Mutating a minibinder against a Gemmatimonadota helix-turn-helix transcriptional regulator

Target sequence: MIRFSNTDRRRLARCCHALSDETRLRILERLSTGERCVCELTAALGAGQSRLSFHLKTLRDAGLVRDRRDGRWMYYAIDPEAVAEVGQLLGRVAARPQHQLPVLV

Starting binder sequence: NKSKSGKTREELEAELDELYEKMMARYRRRKAAGEPESEEDAKMYDAYFAFMRDYGDDEDEIAAFIEYMKKFLAQ

The two are predicted to dock like this:
């Protein structure tokens, strides 16, 4: 039986909540090819600055993205280790037992 | 719960976004004119980005920040 630590369970729940929105998934798609400024994200998503800022804060609070400021530009990038950790944690519940056999066609 | 302003969240966000565009238009005009950035302008930009970085659900704070931006942009 898989057991998450309390810390891992709370973190996974926060990350899954942050990922449960189509706009936030589209943000991650845009960031998958590199760091973007907020202005690029508003243009690409057709979203207002404040609505986008709320989504970006949700993603940052979950640790899935990082921000930095350069003058009058806010930039966001995926935190690749954080995203990989979510995938690793979820993969633990799907891990095959020892002596796994694929389903034969 | 509506804010004390009586505006919906959508109305507050539309107003905040409009003020952001005015602020950036002012920045672009001054930069194109070769004007150095004033200390007041730099403070407004810093305040805006700090507010938006931690943008949350307190609609009274949003309304108060809108009034702060309006005062700055009226100068």
């Amino acid at each position: 039986m898989i057991r998450f630590s309390n810390t891992d369970r709370r973190r996974l729940a926060r990350c899954c909540h942050a990922l449960s929105d189509e706009t936030r998934l589209r943000i991650l798609e845009r960031l998958s090819t590199g760091e973007r400024c907020v202005c690029e994200l508003t243009a690409a998503l057709g979203a207002g600055q404040s609505r986008l800022s709320f989504h970006l804060k949700t993603l940052r609070d979950a640790g899935l993205v990082r921000d930095r400021r350069d003058g009058r530009w806010m930039y966001y990038a995926i935190d690749p280790e954080a995203v990989a950790e979510v995938g690793q944690l979820l993969g633990r519940v799907a891990a095959r037992p020892q002596h796994q056999l694929p389903v034969l066609v | 719960n509506k804010s004390k302003s009586g505006k919906t969240r959508e109305e507050l966000e539309a107003e905040l976004d409009e003020l952001y565009e005015k602020m950036m238009a002012r920045y672009r005009r001054r930069k194109a004119a070769g004007e150095p950035e004033s200390e007041e302008d730099a403070k407004m930009y810093d305040a805006y980005f700090a507010f938006m970085r931690d943008y949350g659900d307190d609609e009274d704070e949003i309304a108060a920040f809108i009034e702060y931006m309006k005062k700055f942009l009226a100068q």

The target was a helix-turn-helix transcriptional regulator from a Gemmatimonadota bacterium. Its arginine-rich site comprised helical residues Q49, S50, R51, S53, F54, K57 and R60, strand residues D67, R69 and M74, and loop residues G48, G71 and R72. The 75-residue binder met it with its first two helices and adjoining loops. All structures and binding changes described here were computational predictions, not experimental observations.

1. E37D/F49L/Y55L was strongly disfavored by the calculation relative to the starting design. Binder E37, in a loop, had formed a salt bridge with target R72, while F49 on helix 2 lay against target R69, R72 and M74. Neither smaller replacement kept a steady contact. The binder shifted its pose, and loop residue L55 only grazed target R51, whereas the tyrosine had covered target S50, S53 and F54.

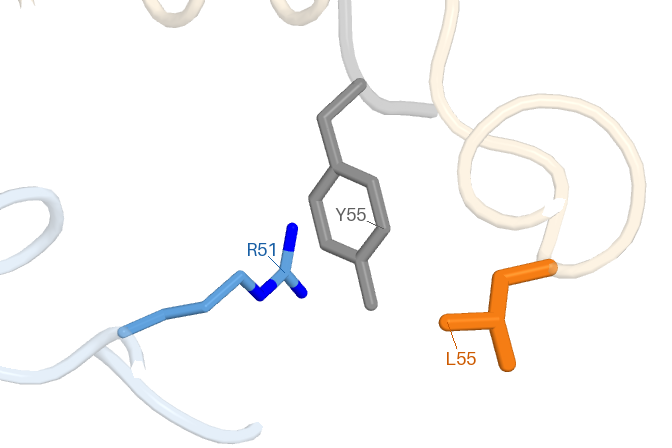
Y55L near target R51, with the old binder overlaid on the new pose, the old side chain gray, the new one orange and target residues blue. The close-ups each come from a single predicted structure, whose polar contacts are dashed; the text goes by what most predictions agree on, which may be fewer bonds.

2. Y27F/F49Y/Y55E underperformed the start in silico by a wide margin, and the binder could not be placed reliably. Binder Y27, on helix 1, and F49 had both rested on target R72; one lost a hydroxyl and the other gained one. Putting a carboxylate where Y55 had met target F54 may have been costly, but that mutation was not tested alone.

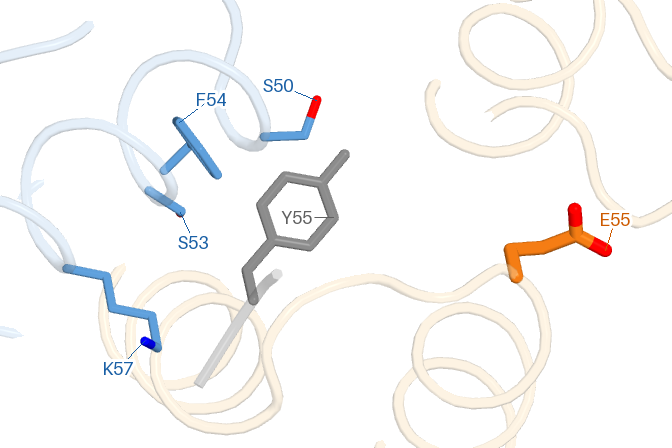
Y55E overlaid on the earlier pose, with target S50, S53, F54 and K57.

3. E13N/D17T was computed to be highly unfavorable and gave no dependable complex. On binder helix 1, E13 had paired with target R51, and D17 had hydrogen-bonded to the backbone and side chain of target S50. Neutralizing both acids probably removed a polar anchor.

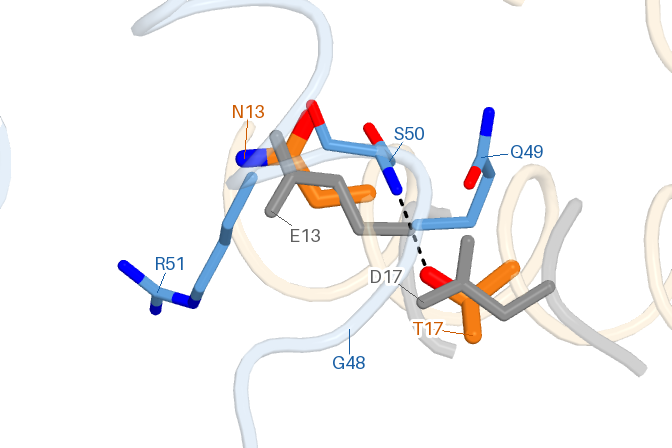
E13N and D17T with target G48, Q49, S50 and R51.

4. The calculation strongly disfavored D46Y/D57F, leaving the binding mode unresolved. Binder D46, on helix 2, had made a salt bridge with target R69, and loop residue D57 had leaned on target F54. Two aromatic rings apparently could not stand in for these small acids.

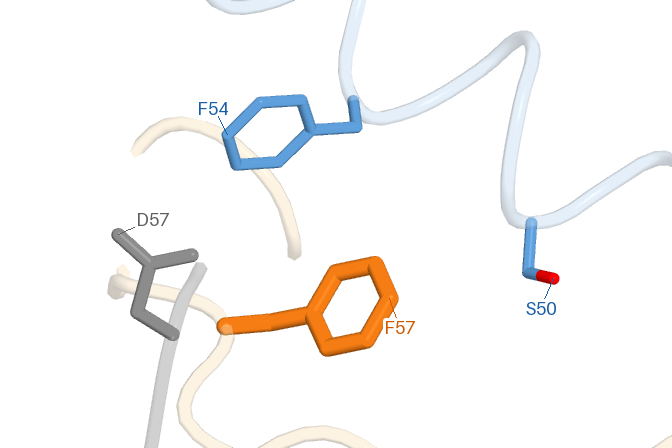
D57F overlaid on the earlier pose, beside target S50 and F54.

5. Y45E/Y55I outperformed the start in silico and became the running best. On binder helix 2, position 45 exchanged packing against target R72 for a salt bridge with it. Binder I55 retained target S53 and F54 but gave up S50. Binder M24 and the like-charged R30 also came close to target R72. Either the new charge pair or the compact hydrophobic loop residue could explain the gain.

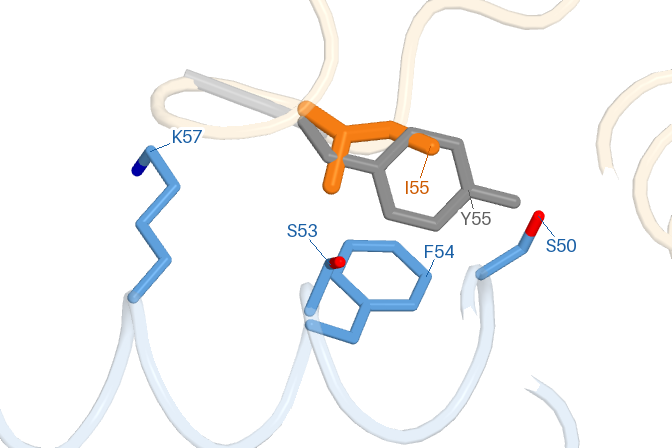
Y55I among target S50, S53, F54 and K57.

6. E13R/Y48S/R53K was computed to be much less favorable than design 5. Binder E13 had made a backbone hydrogen bond to target S50, whereas R13 merely brushed the surface, bringing positive charge near target R51. On binder helix 2, S48 lost the tyrosine's hydrogen bond to target Q49. Binder K53 preserved the salt bridge to target D67 but lost the backbone hydrogen bond to target R60. Any of these losses may have mattered.

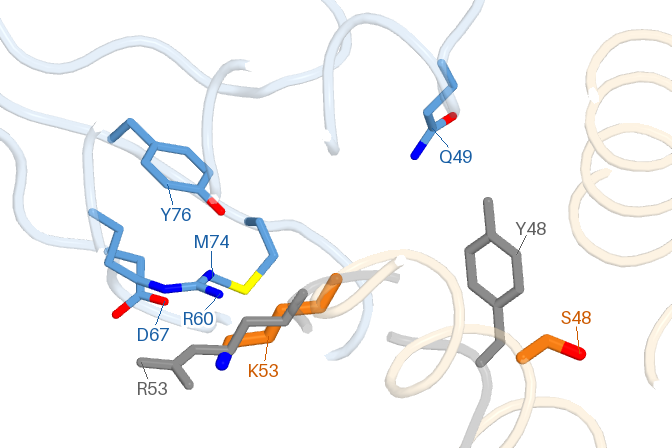
R53K and Y48S with target Q49, R60, D67, M74 and Y76.

7. M24D/E39P was favored by the calculation over design 5, and both mutations were carried forward. Binder M24, on helix 1, had touched target R72, but neither D24 nor P39 on helix 2 engaged the target steadily in this model. Binder R30 no longer sat near target R72, perhaps easing repulsion. Otherwise, the contacts did little to explain the result.

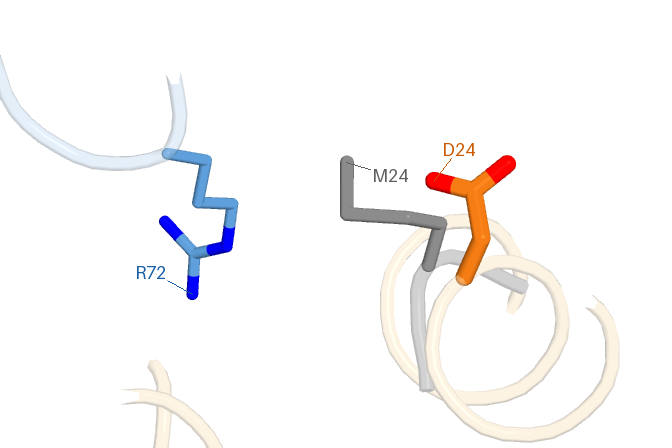
M24D near target R72.

8. Y27W/E37Q/D57Y greatly underperformed design 7 in silico, with no trustworthy placement of the binder. Binder Y27 had contacted target R72 and binder D57 target F54, while E37 by then had no stable partner. Larger rings may have fitted poorly, and removing two acids may have weakened the predicted attraction to this basic site.

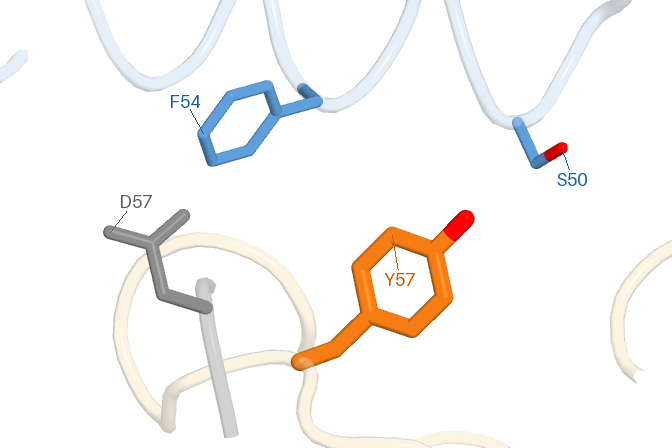
D57Y overlaid on the earlier pose, next to target S50 and F54.

9. E45D/D54N/Y68R was computed to be favorable against design 7 and became the running best. The shorter binder D45 kept the salt bridge to target R72. On helix 2, N54 gave up the bridge to target R60, and R68 on binder helix 3 stayed outside the interface. Meanwhile, binder D17 gained a hydrogen bond to the backbone of target Q49, and binder F49 gained contact with target M74. The benefit may therefore have come from subtly better seating.

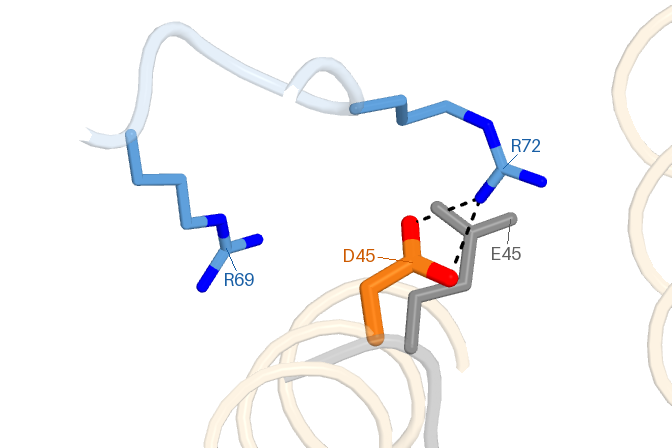
E45D with target R69 and R72.

10. L16H/D45N/D57I was heavily disfavored by the calculation compared with design 9, and no convincing complex emerged. Binder L16, on helix 1, had sat against target S50, and binder D57 against target F54. Neutral N45 could not reproduce the salt bridge to target R72, although its effect could not be separated from those of the other mutations.

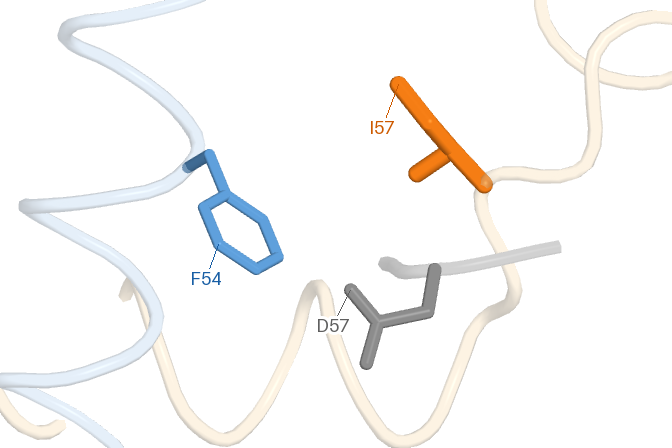
D57I overlaid on the earlier pose, by target F54.

11. Y20V/G56E was computed to be very unfavorable relative to the running best. Before and after, binder position 20 on helix 1 only skimmed target Q49, as loop position 56 did target F54. Binder D17 shifted its packing from target Q49 to G48. Such small changes did not explain the drop; the tyrosine's bulk or the glycine's backbone freedom may have supported the binder's own fold.

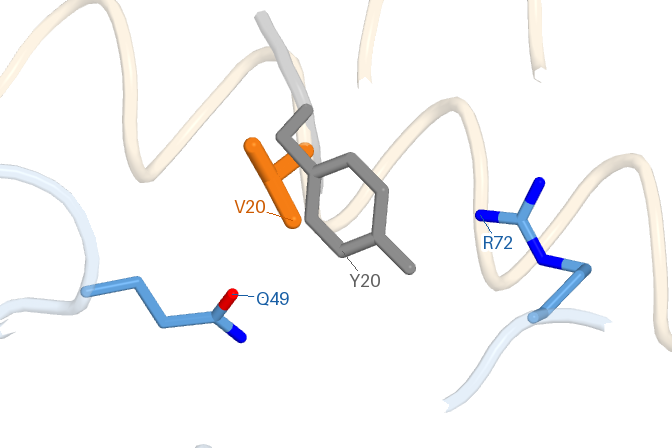
Y20V near target Q49 and R72.

12. D45Q/I55V underperformed design 9 in silico. Binder Q45 lay against target R72 and hydrogen-bonded to it, replacing the salt bridge, while binder E37 picked up a bridge to that arginine. Binder V55, one carbon smaller than isoleucine, held target F54 but lost target S53. The missing charge, the reduced packing or both probably contributed.

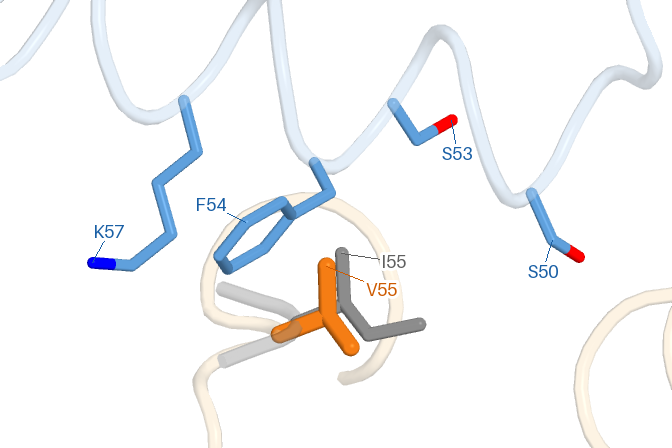
I55V among target S50, S53, F54 and K57.

13. The calculation disfavored D24M/D45W/R53S by a large margin. In the running best, binder D24 had joined D45 in forming salt bridges with target R72. Both bridges disappeared, with W45 simply resting on the arginine. Binder S53 kept the backbone hydrogen bond to target R60 but lost the bridge to target D67. A new pairing of binder E37 with target R72 was evidently insufficient compensation.

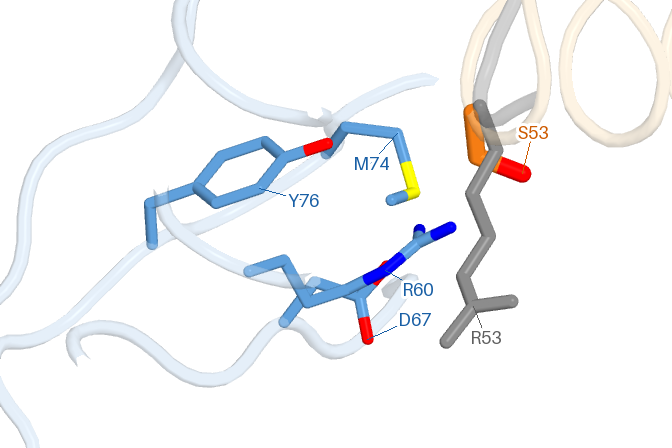
R53S with target R60, D67, M74 and Y76.

14. E13D/D24L substantially underperformed the running best in silico. Binder D13 hydrogen-bonded to target S50 but no longer paired with target R51, suggesting that glutamate's extra reach mattered. Binder L24 lost the salt bridge to target R72. The hydrogen bonds from binder D17 to the target S50 side chain and from binder Y48 to target Q49 also went, so the damage extended beyond the mutated positions.

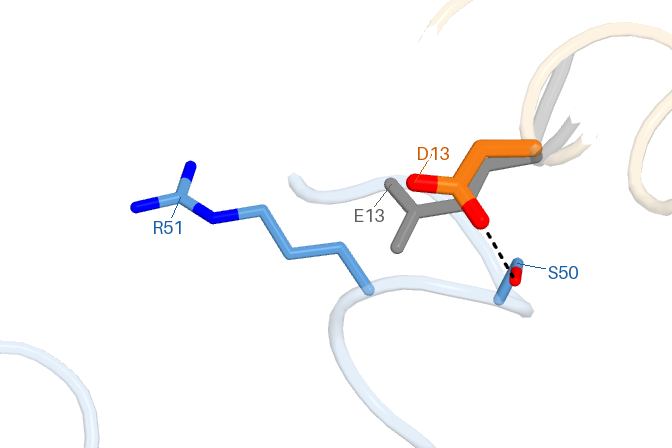
E13D beside target S50 and R51.

15. D45W/R53K was computed to be unfavorable against design 9. Binder W45 replaced the salt bridge to target R72 with packing, while K53 kept the arginine's contacts with target R60 and D67, and binder N54 gained a hydrogen bond to target R60. The lost acid was thus the likelier cause. The setback was smaller than in design 13, which shared W45, consistent with a benefit from D24, a basic residue at 53, or both.

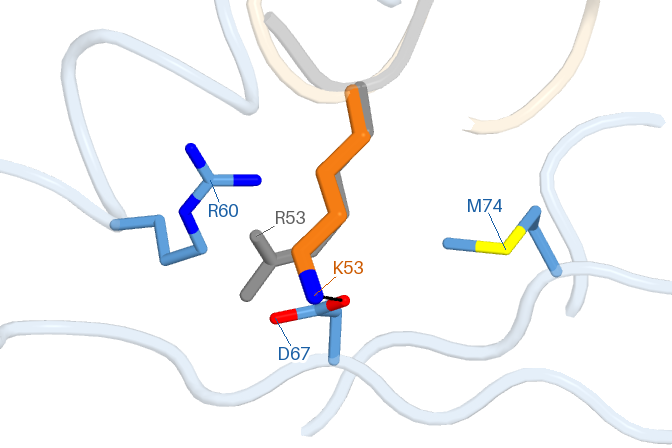
R53K with target R60, D67 and M74.

16. D17S/D45M was strongly disfavored by the calculation relative to the running best, and the binder's position became uncertain. Binder D17 had hydrogen-bonded to the target backbone at Q49 and S50 and to the S50 hydroxyl, a network that serine would struggle to reproduce. Methionine at binder position 45 also removed a charged partner of target R72, so two separate anchors were probably weakened together.

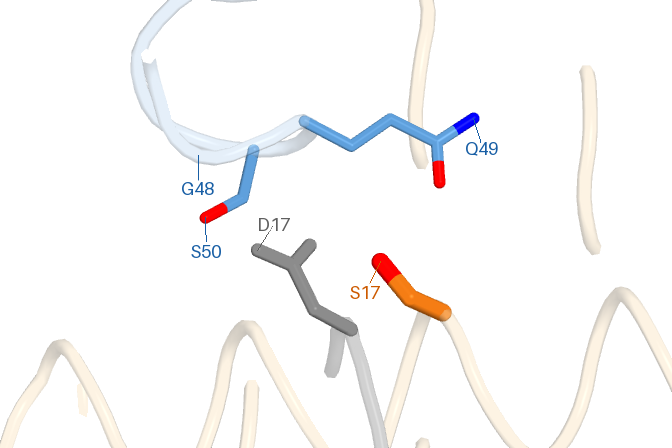
D17S with target G48, Q49 and S50.

Design 9 was the best overall and far outperformed the start in silico, differing from it by M24D/E39P/Y45D/D54N/Y55I/Y68R.

Its sequence: NKSKSGKTREELEAELDELYEKMDARYRRRKAAGEPESPEDAKMDDAYFAFMRNIGDDEDEIAAFIERMKKFLAQ

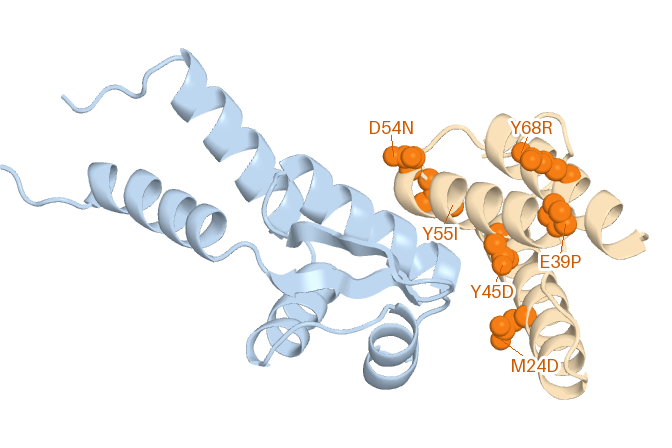
The whole final complex, with the target pale blue, the binder pale orange and the side chains that differ from the start as orange spheres.

For this target, the predictions favored a binder that met the arginines with well-placed acids: E13 for target R51, D46 for target R69, and D24 and D45 for target R72. Glutamate also served at binder position 45. Binder D17 and Y48 supplied hydrogen bonds to the target's Q49–S50 segment, and a long basic side chain at binder position 53 paired with target D67. Not every salt bridge was needed, since the best design lacked the one to target R60.

The favored packing came from binder L16 and M52 on target S50, binder I55 on target S53 and F54, and the binder's aromatic Y27 and F49 around target R72. The predictions argued against designs that neutralized the anchoring acids, shortened E13, put large hydrophobic residues in place of D57, or replaced Y20 and G56 together. Because every design combined mutations, these preferences for individual binder positions remained inferences.